The starting design, an antibody Fv, lay across the face of glutaredoxin 3 that carries its redox-active cysteine pair. Every structure and every effect on binding described here was computed, not measured.

Target: MANVEIYTKETCPYCHRAKALLSSKGVSFQELPIDGNAAKREEMIKRSGRTTVPQIFIDAQHIGGCDDLYALDARGGLDPLLK

Starting design: VH: QVQLVQSGAEVKKPGSSVKVSCKASGGSFSTDIFSWVRQAPGQGLEWMGWIVPFFQFANYAQKFQGRVIITADESSNTAYMELNSLKSEDTAVYYCAKHYFERSSDDDDDPLSGMDIWGQGTMVTVSS VL: DIVLTQTPLSLPVSLGDQASISCRSSQSSLDDYGKIILHWYLQKPGQSPKLLIYKISNRASGVPDRFSGSGSGTDFTLKISRVEAEDLGVYFCSQDYDGEIITFGAGTKLELK

Predicted starting complex, target first:
Amino acid sequence: MANVEIYTKETCPYCHRAKALLSSKGVSFQELPIDGNAAKREEMIKRSGRTTVPQIFIDAQHIGGCDDLYALDARGGLDPLLK
Amino acid sequence: QVQLVQSGAEVKKPGSSVKVSCKASGGSFSTDIFSWVRQAPGQGLEWMGWIVPFFQFANYAQKFQGRVIITADESSNTAYMELNSLKSEDTAVYYCAKHYFERSSDDDDDPLSGMDIWGQGTMVTVSS
Amino acid sequence: DIVLTQTPLSLPVSLGDQASISCRSSQSSLDDYGKIILHWYLQKPGQSPKLLIYKISNRASGVPDRFSGSGSGTDFTLKISRVEAEDLGVYFCSQDYDGEIITFGAGTKLELK
């Protein structure tokens, strides 16, 4: 079972959209909120090279943001990673 | 391709409420992001809020907080916008719109966004 | 709050003219890390708005290449290299700060002289 991590902000609709895709596949994930947490935001930036939410990691592999997650799914690449 | 079809025009009295529907066909309704945008006659566009139906999570523009309720019904693929305590200045065309995600390599740090699919609009007239 | 200021509010043209519409935001970011994500919409008479340009410079599907967007920071521009009759209408810039706050400019009416 894959280890899925997602950096989020509460009012970001793209974060909710990414979580909705994962949840629709029956996948559990660890949410890492950056709201009011500068250290967690810096962790996300260091780890992903990106400044925006969401940022998704599967088994420590950086997948990207919401658009990257959906693109990966559309080409059939997401399900194999979630096994 | 996603299409958005809205409920018909309404005439309302001040102090009443209106609930506009927006039925989606095609797409993955529950995981999409839907916004409501209004336009008073001869005026510009004003964003009211968005919803992600899967979680029934809605966020509202500050101006409308406390007066607007945005909901979704997954069984009918329909989003709703309810505006309470109507005033004459609420006379407007109300649009629903779906946010767009396009796979582009031009800007890898930013979410792909924008509202690319719009309903036909619903005229709400508030008059005594 | 981010305010978008469009200039001009009315732009009279002849068919075949080049047109240029400006959108200026009141701030470049809500925090130290983010940036303004700017879109352009066209609303033709009697129609719903249509997405024209997303993320500053990317043309939406079906948008002719005579439309181009540019800009950075707080200053953004939409250009039409040769105006055609079908381009007439009202142009709105819109900003999207991670989807948290969405605002629109007041619009620029592109109309015949």

Residues are numbered sequentially along each chain; H: and L: mark the antibody's heavy and light chains, and unprefixed residues belong to the target. CDR-H1 and CDR-H2 covered the helix running from Pro13 to Ser24, where H:Asp32 paired with Arg17. CDR-H3 reached Tyr14, Thr52 and Asp67, while L:Asp31 and L:Glu100 formed salt bridges with Arg41 and Lys9. Each round altered the parent, the best design so far.

Round 1 tested H:p.Phe54Leu, H:p.Asn59Gln and H:p.Asp110Gln on the target: probable severe impairment. H:Phe54 had rested against Ala20, Ser23 and Ser24, while the other two residues only grazed the surface. Leucine may have covered that patch poorly, but the variant could not be placed reliably. The parent was kept.

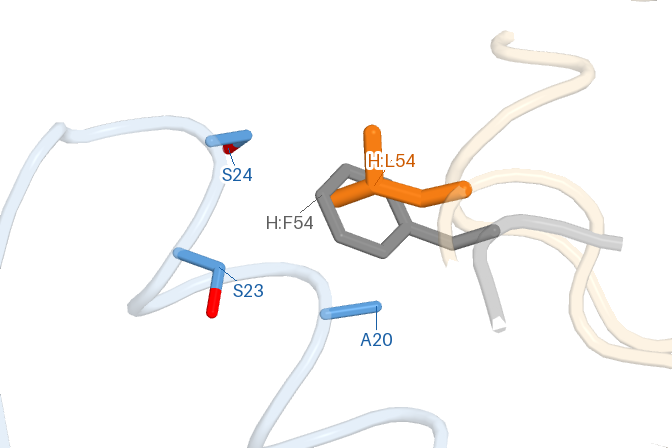
H:p.Phe54Leu beside Ala20, Ser23 and Ser24, with old side chains gray, new ones orange and target residues blue. The close-ups each come from a single predicted structure, whose polar contacts are dashed; the text goes by what most predictions agree on, which may be fewer bonds.

Round 2 paired H:p.Phe101His with L:p.Asp98Asn, and the predicted effect was unfavorable. H:Phe101 had lain among Tyr14, Arg17, Cys66 and Asp67; L:Asp98 had been peripheral. With no dependable model of the complex, the decline went unexplained, and neither substitution was kept.

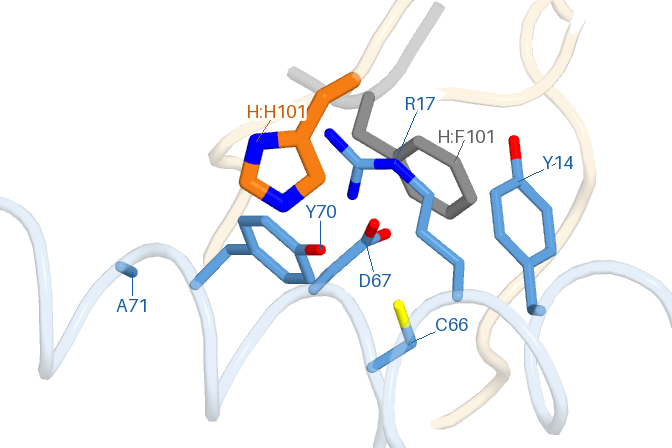
H:p.Phe101His among Tyr14, Arg17, Cys66 and Asp67.

In round 3, the predicted affinity class for H:p.Phe101His with H:p.Arg103Glu was essentially unaltered. The histidine gave up the phenyl ring's broad contact but hydrogen-bonded to Arg17, while the glutamate left Ala71. Polar gain may have offset lost packing. The parent stayed.

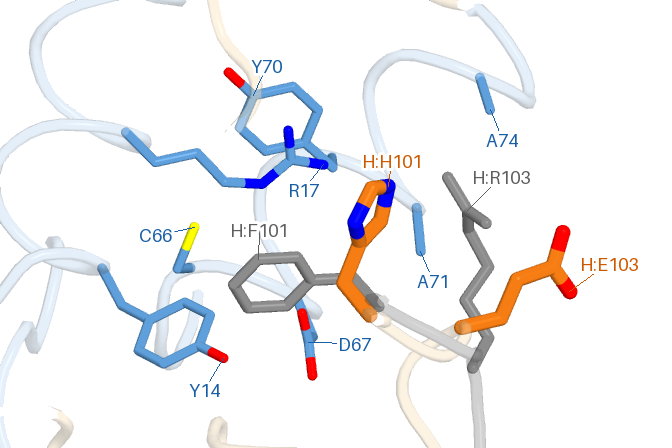
H:p.Phe101His and H:p.Arg103Glu near Tyr14, Arg17, Asp67 and Ala71.

Round 4 introduced H:p.Asp109Leu, L:p.Tyr33Val and L:p.Glu100Asn, and what followed was a steep decline in predicted binding. In the parent, H:Asp109 made a backbone hydrogen bond to Thr52, L:Tyr33 lay against Arg41, Ile45 and Thr51 and bonded to Glu42, and L:Glu100 paired with Lys9. Disturbing these together probably cost too much, although the variant's placement was uncertain. It was discarded.

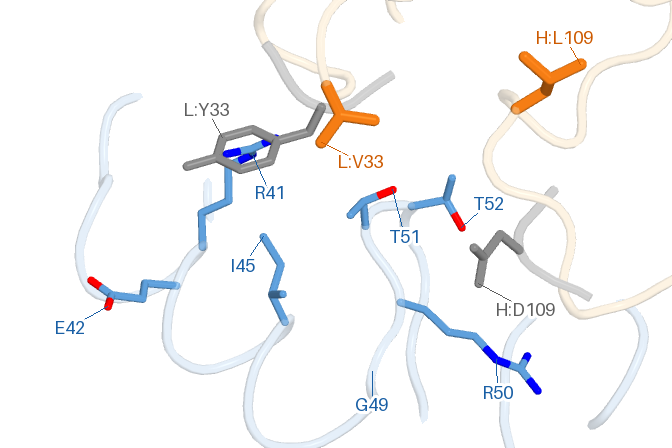
L:p.Tyr33Val and H:p.Asp109Leu near Arg41, Glu42, Ile45, Thr51 and Thr52.

The round 5 binder, with H:p.Phe54Tyr, H:p.Pro111Asp and H:p.Leu112Ser, was expected to bind far more avidly than the parent. H:Tyr54 kept the ring's contacts and added a hydrogen bond to the Ser24 backbone. Where proline had made no lasting contact, H:Asp111 settled against Tyr14 and bonded to the backbone of Cys66 and Asp67. These residues begin a helix, where exposed amide groups welcome a carboxylate, plausibly outweighing repulsion from Asp67. Position 112 shifted from Asp67 to Tyr14. Although H:Asp32 lost Arg17, all three substitutions were carried forward.

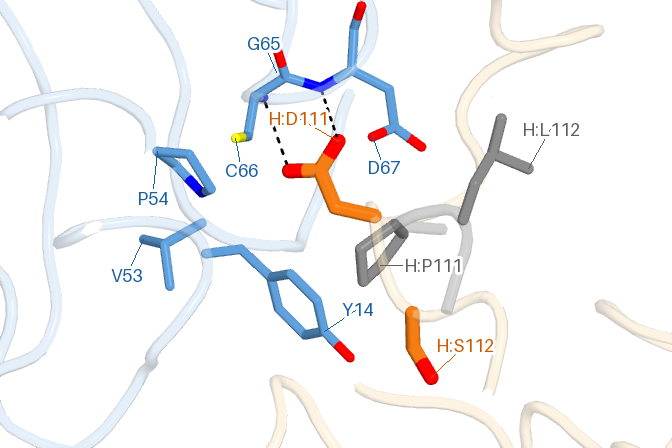
H:p.Pro111Asp and H:p.Leu112Ser beside Tyr14, Gly65, Cys66 and Asp67.

Round 6 tried H:p.Tyr54Phe, H:p.Ser112Leu and L:p.Asp98His: probable severe impairment. The Ser24 hydrogen bond vanished, while leucine still touched Tyr14. L:Asp98, which in this parent paired with Lys9 and touched Cys12 and Val53, gave way to a histidine contacting only Thr52. Lost polar bonds were a likely cause, and the parent was retained.

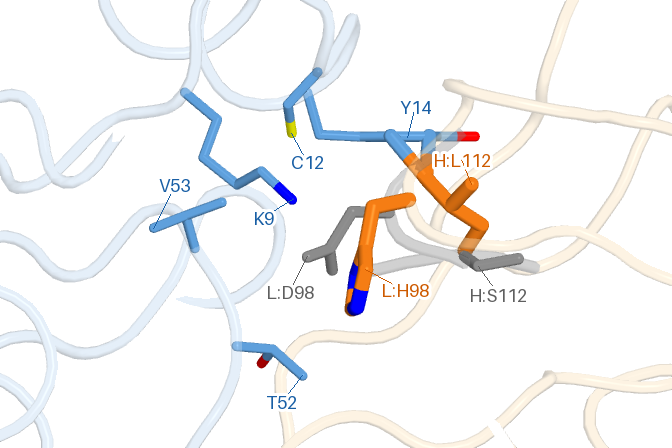
L:p.Asp98His and H:p.Ser112Leu near Lys9, Tyr14, Thr52 and Val53.

For round 7, with H:p.Ile33Val, H:p.Arg103Lys and L:p.Asp31Asn, the prediction was strongly unfavorable. The shorter valine held Pro13 and Arg17 but no longer reached Tyr14, and the neutral asparagine lost Arg41. A new salt bridge from H:Lys103 to Asp68 apparently could not compensate. None was adopted.

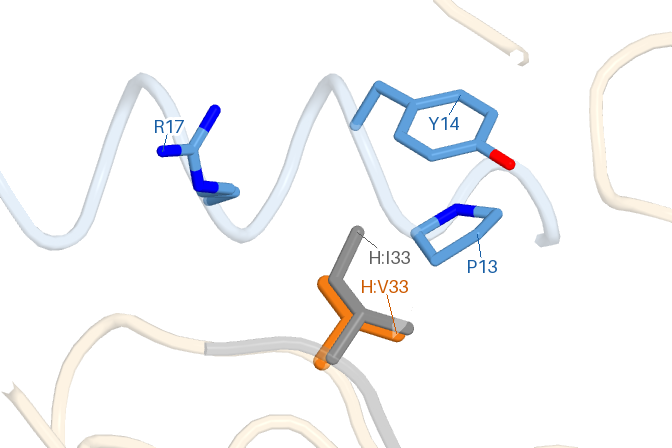
H:p.Ile33Val against Pro13, Tyr14 and Arg17.

In round 8, the computed affinity class for L:p.Tyr33Val, L:p.Asp98Ser and L:p.Glu100Arg was badly compromised. The tyrosine's contacts around Ile45 disappeared, as did both acids' salt bridges to Lys9, and the antibody sat differently. Arginine, which would repel that lysine, merely brushed Glu10. The light chain seemed to help orient the binder, and the parent stood.

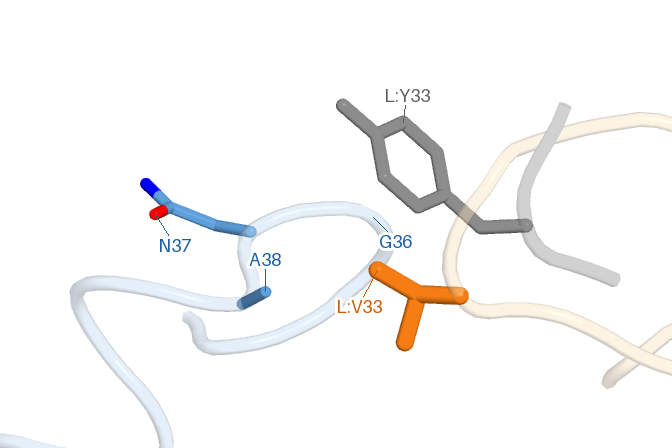
L:p.Tyr33Val near Gly36, Asn37 and Ala38, with the old binder laid onto the new pose.

Introducing H:p.Ile33Pro, H:p.Phe57Tyr and H:p.Asp111Gly in round 9 brought a steep decline in modelled binding. Proline lost Tyr14, and glycine gave up all of the aspartate's contacts, including those with the Cys66–Asp67 backbone. These losses presumably outweighed a hydrogen bond from H:Tyr57 to Glu10 and the restored pairing of H:Asp32 with Arg17. The variant was dropped.

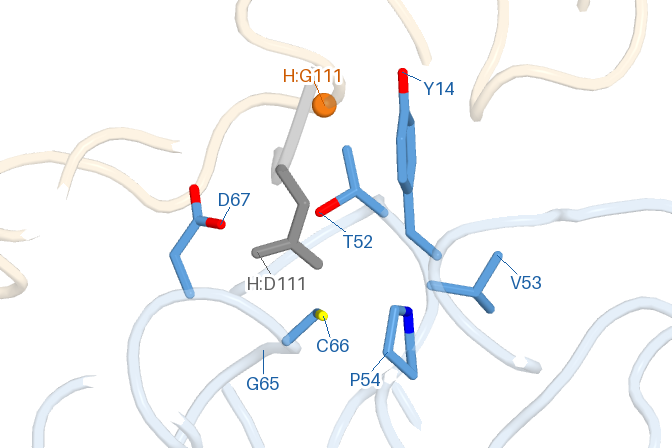
H:p.Asp111Gly near Tyr14, Gly65, Cys66 and Asp67.

With H:p.Arg103Tyr, L:p.Gly34Glu and L:p.Asp98Asn, the round 10 binder was expected to bind more avidly than the parent. L:Asn98 traded the Lys9 salt bridge for a hydrogen bond to the Val53 backbone, something an amide can donate and a carboxylate cannot. L:Glu34 reached Thr51, which glycine had not, while position 103 remained marginal. L:Glu100 gained contact with Lys9 and Cys12, although L:Asp31 and L:Tyr33 released Arg41. This became the parent. Since L:p.Asp98Asn had also featured in round 2, its value might depend on its surroundings.

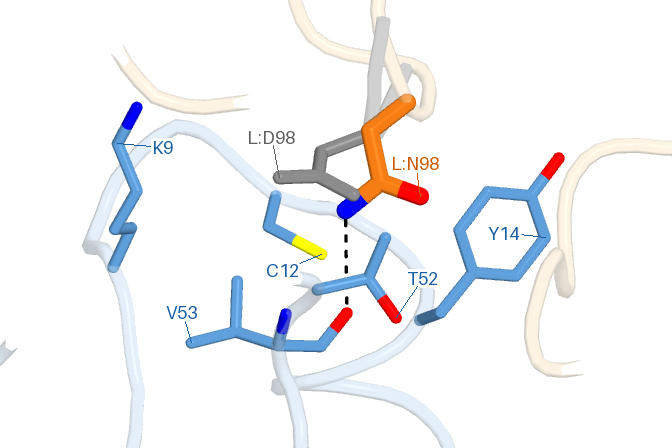
L:p.Asp98Asn among Lys9, Cys12, Thr52 and Val53.

Round 11 tested H:p.Tyr54Asn, H:p.Ser112Lys and L:p.Asn98Phe: probable severe impairment. The substitutions removed the ring beside Ser24, put a long cation where serine had touched Tyr14, and replaced the amide bonded to Val53. Any could have been responsible, as no trustworthy complex emerged. The parent was kept.

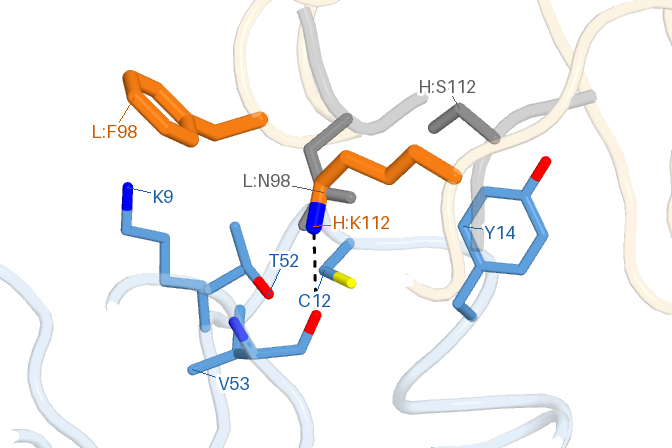
L:p.Asn98Phe and H:p.Ser112Lys near Tyr14, Thr52 and Val53.

Round 12 combined H:p.Asp109Asn with L:p.Glu100Ile, and the computed effect was unfavorable. Isoleucine still touched Lys9, Thr11 and Cys12 but could form neither the salt bridge to Lys9 nor the hydrogen bond to Thr11. H:Asn109 lost the Thr52 bond and drew back from Arg50. Shape alone appeared insufficient, and neither was retained.

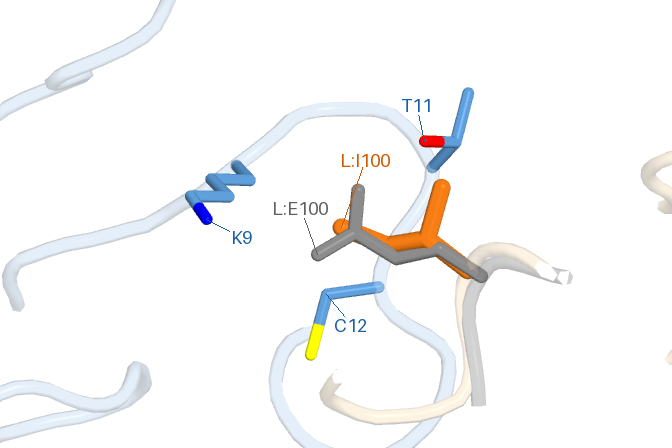
L:p.Glu100Ile against Lys9, Thr11 and Cys12.

In round 13, the predicted affinity class for H:p.Trp50Pro with H:p.Asp109Thr was about the same as the parent's. Tryptophan had spanned Thr11, Cys12, Pro13 and His16, whereas proline touched only Pro13; threonine lost Arg50 and Thr52. H:Phe57 gained contact with Thr11 and Pro13, perhaps filling part of the gap, though the contacts did not fully explain this tolerance. The parent stayed.

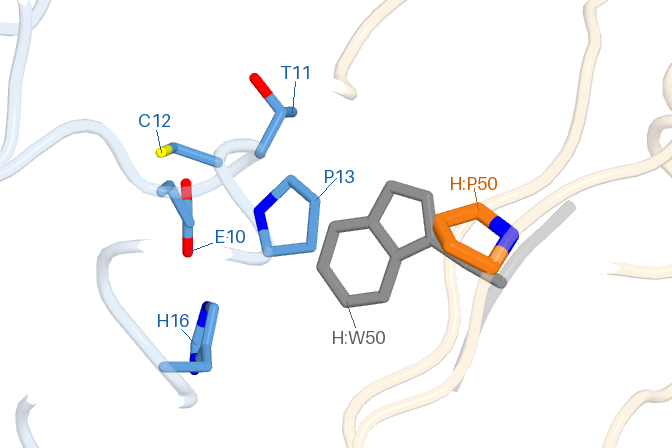
H:p.Trp50Pro beside Thr11, Cys12, Pro13 and His16.

Round 14 introduced H:p.Phe57Trp, H:p.Tyr103Phe and L:p.Tyr97Arg, and the result was a decline in predicted binding. The larger ring at position 57 kept His16 but lost Glu10, and H:Phe103 found Tyr70. Arginine, replacing a tyrosine that skimmed Lys9, brought like charges together, a plausible penalty despite new salt bridges to Arg41 and Arg50 elsewhere. The set was rejected.

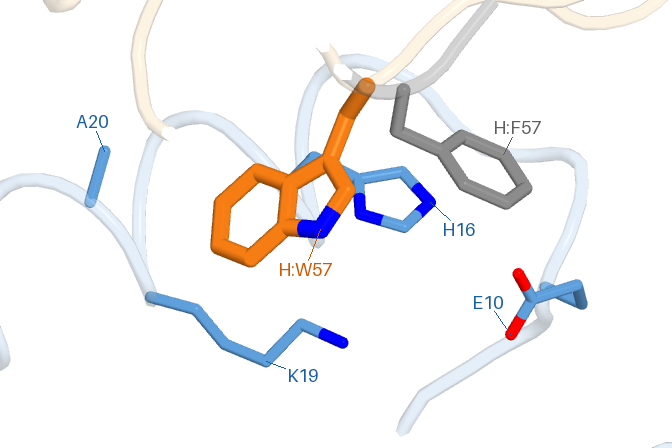
H:p.Phe57Trp near Glu10, His16, Lys19 and Ala20.

The round 15 binder, carrying H:p.Glu102Ser and H:p.Asp110Ser, was expected to bind more avidly than the parent. H:Glu102 had sat close to Asp67, and H:Asp110 had grazed Asp67 and Thr52. The serines made only faint contacts, so relief of charge repulsion was the likeliest explanation. H:Tyr103 also settled onto Ala71. Both substitutions were carried forward.

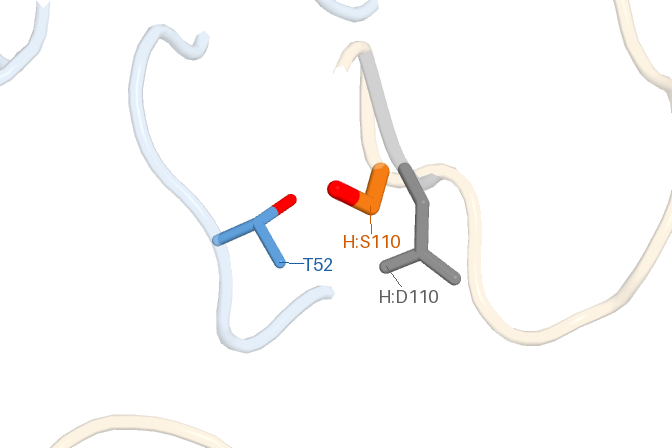
H:p.Asp110Ser beside Thr52.

Round 16 tried H:p.Phe101His, H:p.Asp106Leu and H:p.Ser113His: probable improvement. H:His101 kept Arg17 but released Tyr14, position 106 stayed clear of the target, and H:His113 lightly touched Asp67 as well as Tyr14. The gain may have been indirect: H:Asp32 regained Arg17 and L:Glu34 paired with Arg41, although L:Asp32 lost its salt bridges to Lys9 and Arg41. All three were kept, but H:p.Phe101His, having now accompanied worse, unchanged and better predictions, could not be credited alone.

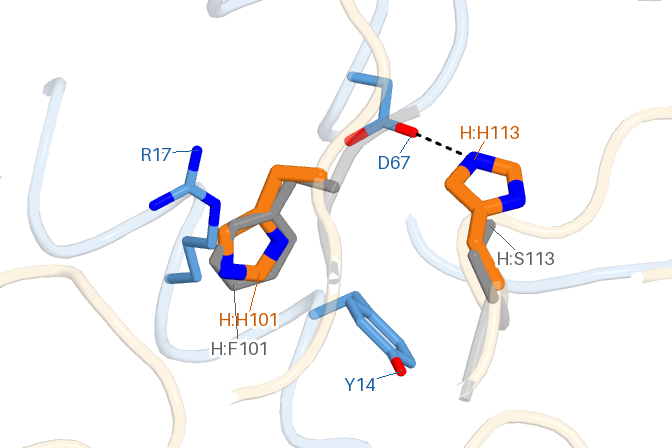
H:p.Phe101His and H:p.Ser113His near Tyr14, Arg17 and Asp67.

This design, combining rounds 5, 10, 15 and 16, was the best overall, with a confidently modelled interface and far better predicted binding than the start.

Final design: VH: QVQLVQSGAEVKKPGSSVKVSCKASGGSFSTDIFSWVRQAPGQGLEWMGWIVPYFQFANYAQKFQGRVIITADESSNTAYMELNSLKSEDTAVYYCAKHYHSYSSLDDDSDSHGMDIWGQGTMVTVSS VL: DIVLTQTPLSLPVSLGDQASISCRSSQSSLDDYEKIILHWYLQKPGQSPKLLIYKISNRASGVPDRFSGSGSGTDFTLKISRVEAEDLGVYFCSQDYNGEIITFGAGTKLELK

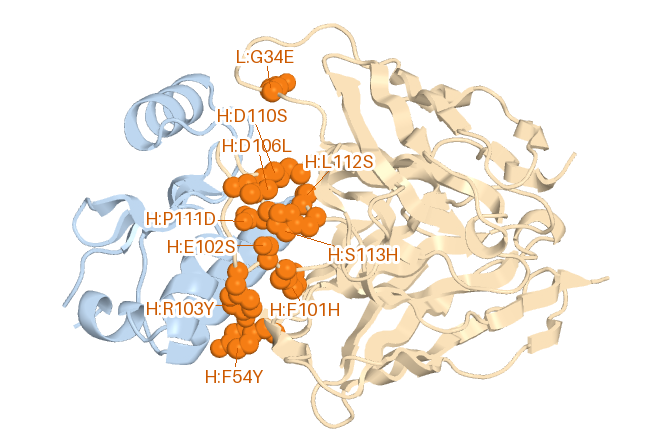
The final complex, with the target pale blue, the binder pale orange and side chains that differ from the start as orange spheres.

Because substitutions always came in groups, the lessons for individual positions remained inferences. Along the Pro13–Ser24 helix, the predictions favored nonpolar and aromatic cover: H:Ile33 reaching Tyr14, H:Phe55 and H:Phe57 at His16, and H:Tyr54 bonding to Ser24. They favored polar partners for exposed backbone, namely H:Asp111 at Cys66–Asp67 and L:Asn98 at Val53, with a small H:Ser112 beside Tyr14. Acids suited the basic residues, with L:Glu100 at Lys9, L:Glu34 at Arg41 and H:Asp32 at Arg17, while L:Tyr33 covered Ile45 and Thr51. Positions H:50, H:101 and H:103 appeared more tolerant. The predictions argued against arginine near Lys9, acids near Asp67 that lacked compensating backbone bonds, and shortening the side chains at H:33, H:54, H:111 or L:33.